The target is the archaeal 50S ribosomal protein L30e: MSESKSKMTLLNQNLRVLVKTGKIVMGEKNVLRNLRTGQVKLLILAGNMPAAKKAEVLHQVSLQNRKVEVFSYPGSSIDLGNQAGRPHMVSAIAVEQAGDSKILDVVKEFS

The starting design is a 70-residue minibinder: DEDEEFDEEDEKLYKIAKKYLKKLEDFKNGKESEISEPDIKFLKEFSEKDIKELKKFVKRFEKYLKKKKQ

A model of the two together, with the target as the first chain:
């Protein structure tokens, strides 16, 4: 309980810093396009992402010649959108550069 | 489910979903030797809810295909 709350708080804090200072792509279509042409290091997926879309995104990840870390955000696309400072749902975020955030380390320790 | 319209993107999704559903079933049944190492890593990202959703989507698309062939 308190462990999970602390981890969630740290995760969300780093998500906000990531969005402000990092190099990211948001949205399923944009993420799929970016996976083919960009240098994604981390893929963040909303917990309620439709399973067929998740399969499509992970299939694209499996085709990449470089390691892409995948993290299932333990909240909905509404929650992820709120943390990303957007007035709409966000189902996927592709991270190319963490900026000032520690997001790459935080997601590894979270699971 | 009503008379659904599926497009080319949905057909692409269907093929991927069906492939992953087969792999997920093999993984669940202990047939890991038939699944590549990179796929095993990603199969763990699918919850039981995700598997149910994949089955539902595949079933709906196959119903659509059967209806179109008639």
């Amino acid at each position: 309980m308190s462990e999970s709350k602390s981890k969630m708080t740290l995760l969300n804090q780093n998500l906000r810093v990531l969005v402000k200072t990092g190099k990211i792509v948001m949205g399923e279509k944009n993420v799929l396009r970016n996976l083919r042409t960009g240098q994604v290091k981390l893929l963040i997926l909303a917990g309620n992402m439709p399973a067929a879309k998740k399969a499509e995104v992970l299939h694209q990840v499996s085709l990449q010649n470089r390691k892409v870390e995948v993290f299932s955000y333990p909240g909905s696309s509404i929650d992820l959108g709120n943390q990303a400072g957007r007035p709409h749902m966000v189902s996927a975020i592709a991270v190319e550069q963490a900026g000032d955030s520690k997001i790459l380390d935080v997601v590894k320790e979270f699971s | 489910d009503e008379d659904e319209e599926f497009d080319e993107e949905d057909e692409k999704l269907y093929k991927i979903a069906k492939k992953y559903l087969k792999k997920l079933e093999d993984f669940k049944n202990g047939k890991e030797s038939e699944i590549s190492e990179p796929d095993i890593k990603f199969l763990k990202e699918f919850s039981e809810k995700d598997i149910k959703e994949l089955k539902k989507f595949v079933k709906r698309f196959e119903k659509y295909l059967k209806k179109k062939k008639q």

The site is the target helix running from Ala51 to Ser62, with the loop before it and a neighboring strand that carries Val70 and Ser72. The binder's first helix lies over Ala55, Glu56 and His59, its second over Leu58, Val61, Ser62 and Val70, and its third over Ala51 and Ala52. Every structure and binding effect described here is computed, and none has been measured. Each mutant is made from, and compared with, the best design so far, called the parent sequence.

The first mutant, K41Y/E45K, has improved predicted affinity over the starting design. In the binder's second helix, Lys41 sat near the like charge of target Lys67, whereas Tyr41 rests on Val70 and hydrogen bonds to its backbone. Lys45 gives up the bond Glu45 made to target Ser72 and also engages the Val70 backbone. Relieving repulsion and satisfying the strand's polar groups could both help, though the changes cannot be credited separately. Both are carried forward.

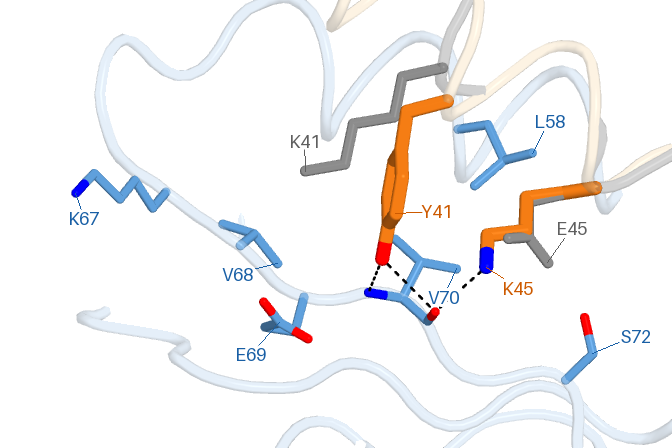
K41Y/E45K near target Leu58, Lys67, Val70 and Ser72, with old side chains gray, new ones orange and target residues blue. The close-ups each come from a single predicted structure, whose polar contacts are dashed; the description keeps to bonds found in a majority of the models.

F46L is predicted to leave binding about the same. Phe46, in the loop after the binder's second helix, covers target Lys54, Ala55 and Leu58, while leucine only grazes Leu58. Elsewhere, binder Tyr20 gains hydrogen bonds to target His59 and Ser62, which may offset the lost packing. The parent sequence keeps Phe46.

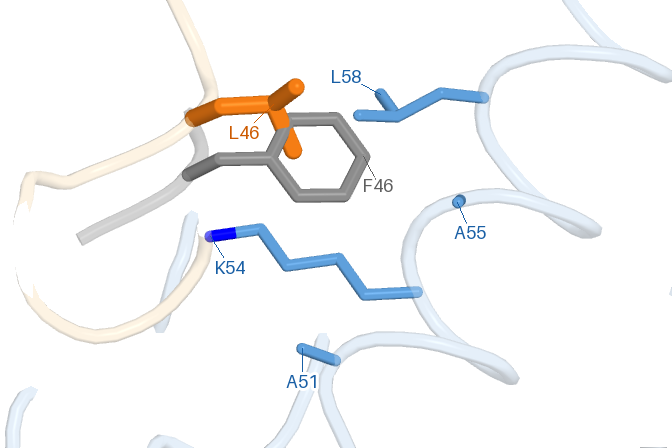
F46L beside target Lys54, Ala55 and Leu58.

With F42L, computed binding increases. In the parent sequence, Phe42 of the second helix touches target Val61 and Ser62. Leucine retains these and reaches Leu58, although binder Lys45 loses its own contact there. A smaller, branched side chain may sit more comfortably on this largely aliphatic patch than a rigid ring does. Leu42 joins the parent sequence.

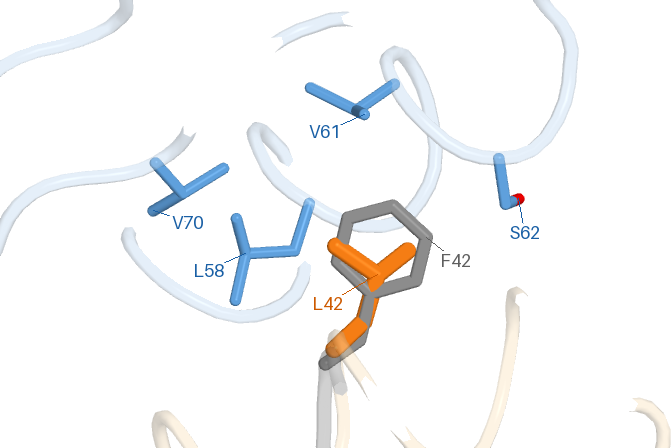
F42L against target Leu58, Val61, Ser62 and Val70.

In the modelled complex, L54V binds far less favorably than the parent sequence. The binder's Leu54, in its third helix, spans target Ala51 and Ala52, but the shorter valine reaches only Ala51. Alanines offer little side chain of their own, so the binder probably has to supply the reach. Binder Tyr20 also loses its packing on Leu58 and its bonds to the target backbone, suggesting a disturbance that spreads across the interface. Leu54 stays.

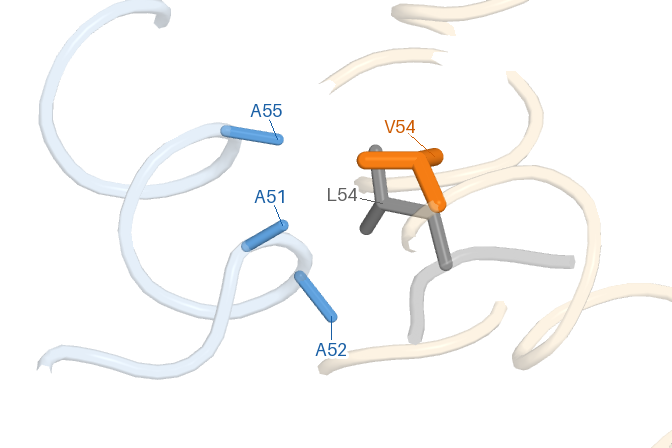
L54V next to target Ala51, Ala52 and Ala55.

E9Y is expected to surpass the parent sequence in binding. Glu9, in the binder's first helix, placed a negative charge close to target Glu56. Tyrosine removes that charge, lies against the glutamate and hydrogen bonds to it. Turning a repulsion into a favorable contact is the likely source of the gain, which comes even as binder Phe46 slips off target Lys54. Tyr9 is carried forward.

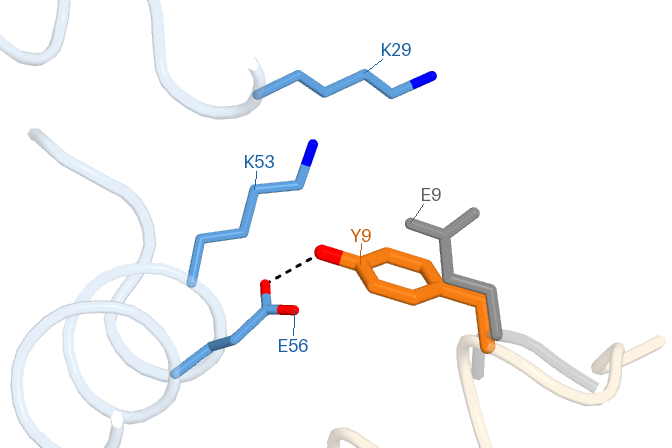
E9Y with target Lys29, Lys53 and Glu56.

Predicted affinity is diminished for F46L/D50Q. Leu46 contacts target Lys54 and Leu58, leaving the Ala55 that phenylalanine covered. In the third helix, Gln50 replaces Asp50's salt bridge to target Lys54 with a neutral hydrogen bond and no longer rests on Ala51. Because F46L alone made little difference, suspicion falls on the lost charge pair, but that comparison used an earlier parent sequence. Neither change is kept.

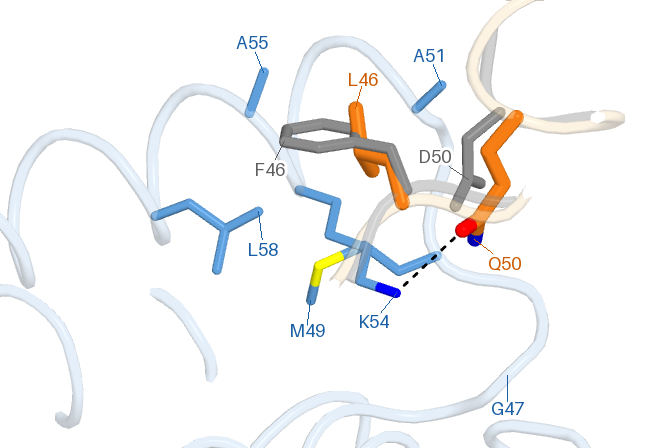
F46L/D50Q around target Ala51, Lys54, Ala55 and Leu58.

The reversion L42F is predicted to make a poorer binder. Phenylalanine here touches the same target residues as leucine, Leu58, Val61 and Ser62, so simply reaching Leu58 cannot be leucine's advantage. The difference appears at binder Tyr20, which loses its packing and backbone hydrogen bond with Leu58. The larger ring may interfere with how its neighbor sits. Leu42 remains.

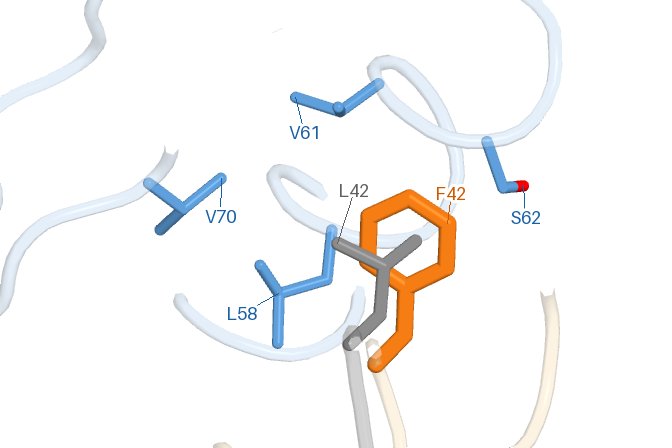
L42F against target Leu58, Val61, Ser62 and Val70.

For K45G, computed binding decreases sharply. Glycine preserves the hydrogen bond from the binder's main chain to target Lys54, but loses both the packing and the bond that lysine made at Val70. Binder Tyr41 comes away from Val70 too, moving onto Lys67. The binder thus seems to lose its hold on the strand, and glycine's flexibility may also loosen the second helix. The change is dropped.

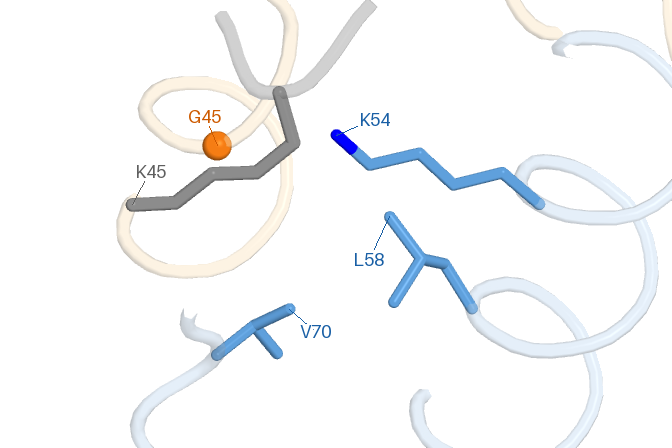
K45G near target Lys54, Leu58 and Val70.

The K45F mutant binds about as favorably as the parent sequence in the model. Phenylalanine cannot hydrogen bond to the Val70 backbone, but it still lies on that valine and retains the main-chain bond to target Lys54, which binder Phe46 now touches as well. Set beside glycine, this suggests that covering Val70 matters more than carrying a positive charge. With no clear gain, Lys45 stays.

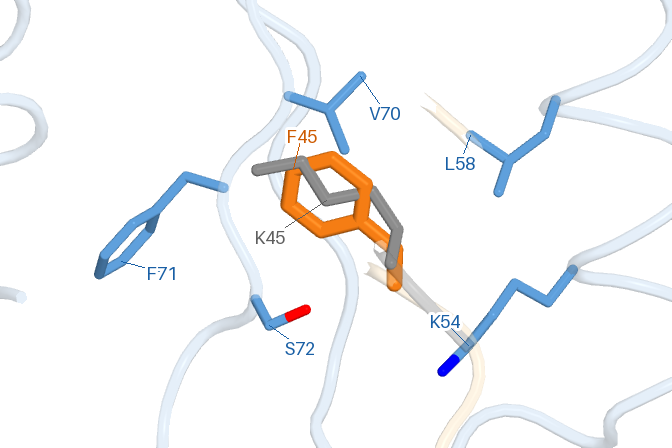
K45F with target Lys54, Leu58, Val70 and Ser72.

L13M is expected to fall short of the parent sequence. At this first-helix position, both side chains lie against target Ala52 and Glu56, and binder Phe46 and Asp50 even add packing on target Lys54. The contacts do not explain the decline, though a more flexible methionine may cost more to hold in place. Leu13 is retained.

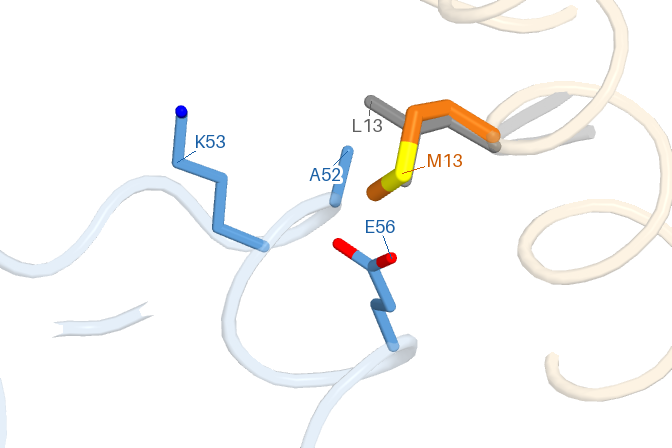
L13M beside target Ala52, Lys53 and Glu56.

L54E has greatly diminished predicted affinity. The mutant cannot be placed on the target with confidence, so there are no new contacts to read. The binder's leucine covered target Ala51 and Ala52, whose methyl groups offer a carboxylate no compensation for shedding water. Together with the valine result, this points to a need for both hydrophobicity and length. The parent sequence stands.

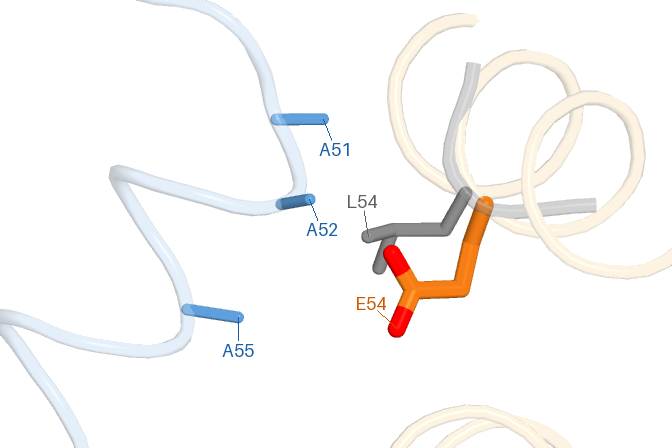
L54E, laid onto the parent sequence's pose, near target Ala51, Ala52 and Ala55.

F27K/D50Q is predicted to make a much poorer binder. Neither phenylalanine nor lysine at position 27, in the first helix, touches the target consistently, so any effect there is presumably indirect, perhaps through the binder's fold. Gln50 lies against target Lys54 and hydrogen bonds to it, but the salt bridge is again gone, as is binder Tyr41's packing on Val70. The blame cannot be divided, and neither change is kept.

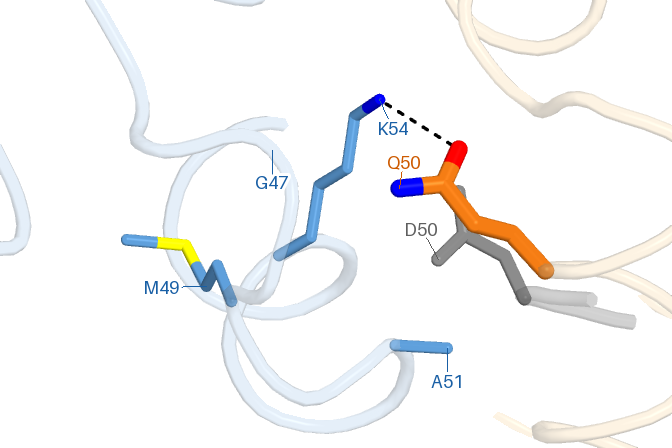
D50Q near target Met49, Ala51 and Lys54.

With K12R, computed binding is essentially unchanged. Lys12, in the binder's first helix, forms a salt bridge with target Glu56, and arginine makes the same pairing with no shift in other contacts. Either positive side chain appears to serve, and Lys12 stays.

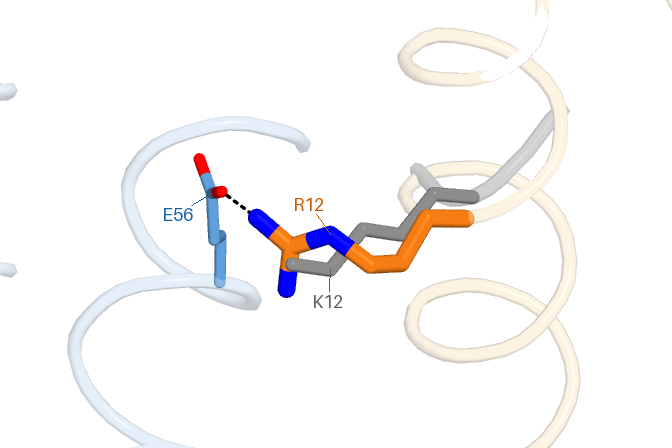
K12R opposite target Glu56.

In the modelled complex, I16M binds less favorably than the parent sequence. Ile16, a turn further along that helix, fits against target Ala55, Glu56 and His59. Methionine misses Glu56, and binder Tyr20 loses its packing on Leu58. New contacts from binder Leu13 and Phe46 apparently do not compensate, and the compact, branched isoleucine probably fills this spot better. It is retained.

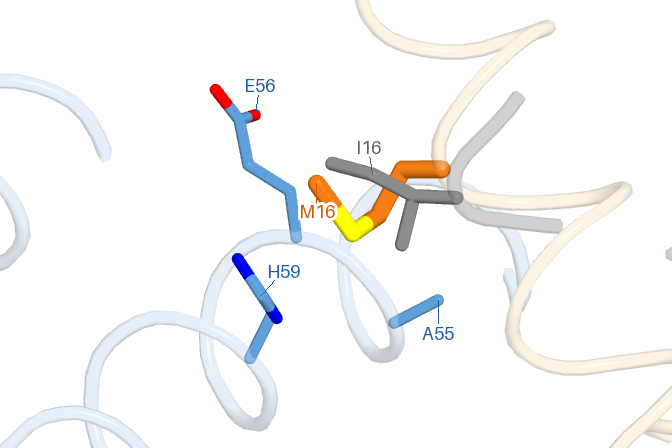
I16M against target Ala55, Glu56 and His59.

Y20F/L42F is expected to fall short of the parent sequence. Binder Tyr20, in the first helix, lies on target Ala55, Leu58 and His59 and hydrogen bonds to the backbone of Leu58 and His59. Lacking the hydroxyl, Phe20 forfeits those bonds, and it also leaves Leu58. Phe42 touches the same residues as Leu42. Since L42F alone already lowers predicted binding, the hydroxyl's own worth remains uncertain. Both changes are dropped.

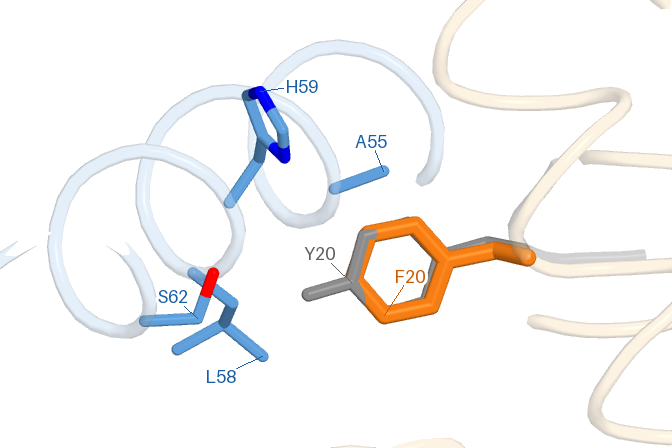
Y20F with target Ala55, Leu58, His59 and Ser62.

Predicted affinity is greatly diminished for Y9R/K45I. Arg9 forms salt bridges with target Glu28 and Glu56, but it also approaches the like charge of Lys53, and binder Lys12 loses its pairing with Glu56. Ile45 rests on target Leu58 and Val70, yet lacks both the bond to the Val70 backbone and the main-chain bond to Lys54 that even glycine preserved. Crowded positive charges or a displaced second helix could each be responsible. The parent sequence is unchanged.

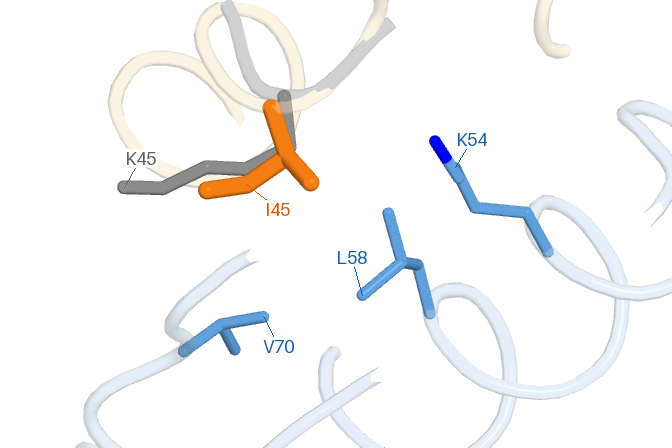
K45I near target Lys54, Leu58 and Val70.

The best design overall carries E9Y/K41Y/F42L/E45K. It is predicted to bind far better than the starting design, and its interface is modelled with confidence.

Its sequence is: DEDEEFDEYDEKLYKIAKKYLKKLEDFKNGKESEISEPDIYLLKKFSEKDIKELKKFVKRFEKYLKKKKQ

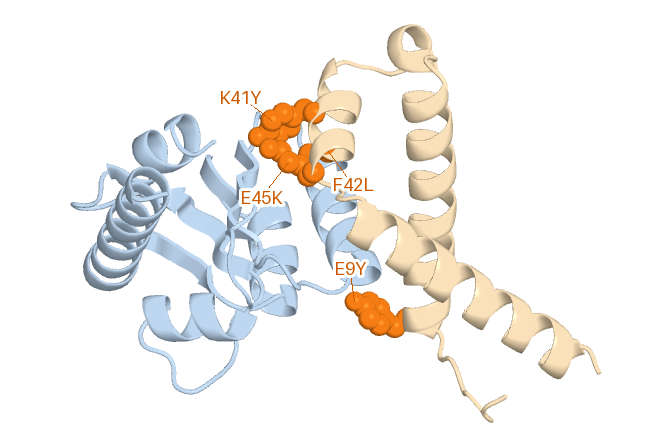
The whole final complex, with the target pale blue, the binder pale orange and the side chains that differ from the start as orange spheres.

For this target, the predictions favor well-fitted aliphatic side chains along its helix: binder Leu54 over Ala51 and Ala52, Leu13 and Ile16 around Glu56, and Leu42 over Leu58, Val61 and Ser62. Binder Tyr20 bridges Ala55, Leu58 and His59, and several mutants with weaker predicted binding disturb it. Binder Phe46, Glu53 and Phe57 complete the cover of the helix, though leucine was tolerated at 46 and the other two were never varied. At the strand, the models favor Tyr41 together with a large residue at 45, lysine or phenylalanine, that covers Val70 and preserves the main-chain bond to target Lys54.

Among the target's charges, Glu56 is best met by tyrosine at binder position 9 with lysine or arginine at 12, and Lys54 probably by Asp50. The predictions argue against like charges facing target Glu56 and perhaps Lys67, a shorter or acidic residue at binder position 54, glycine at 45, phenylalanine at 42, and methionine at 13 or 16.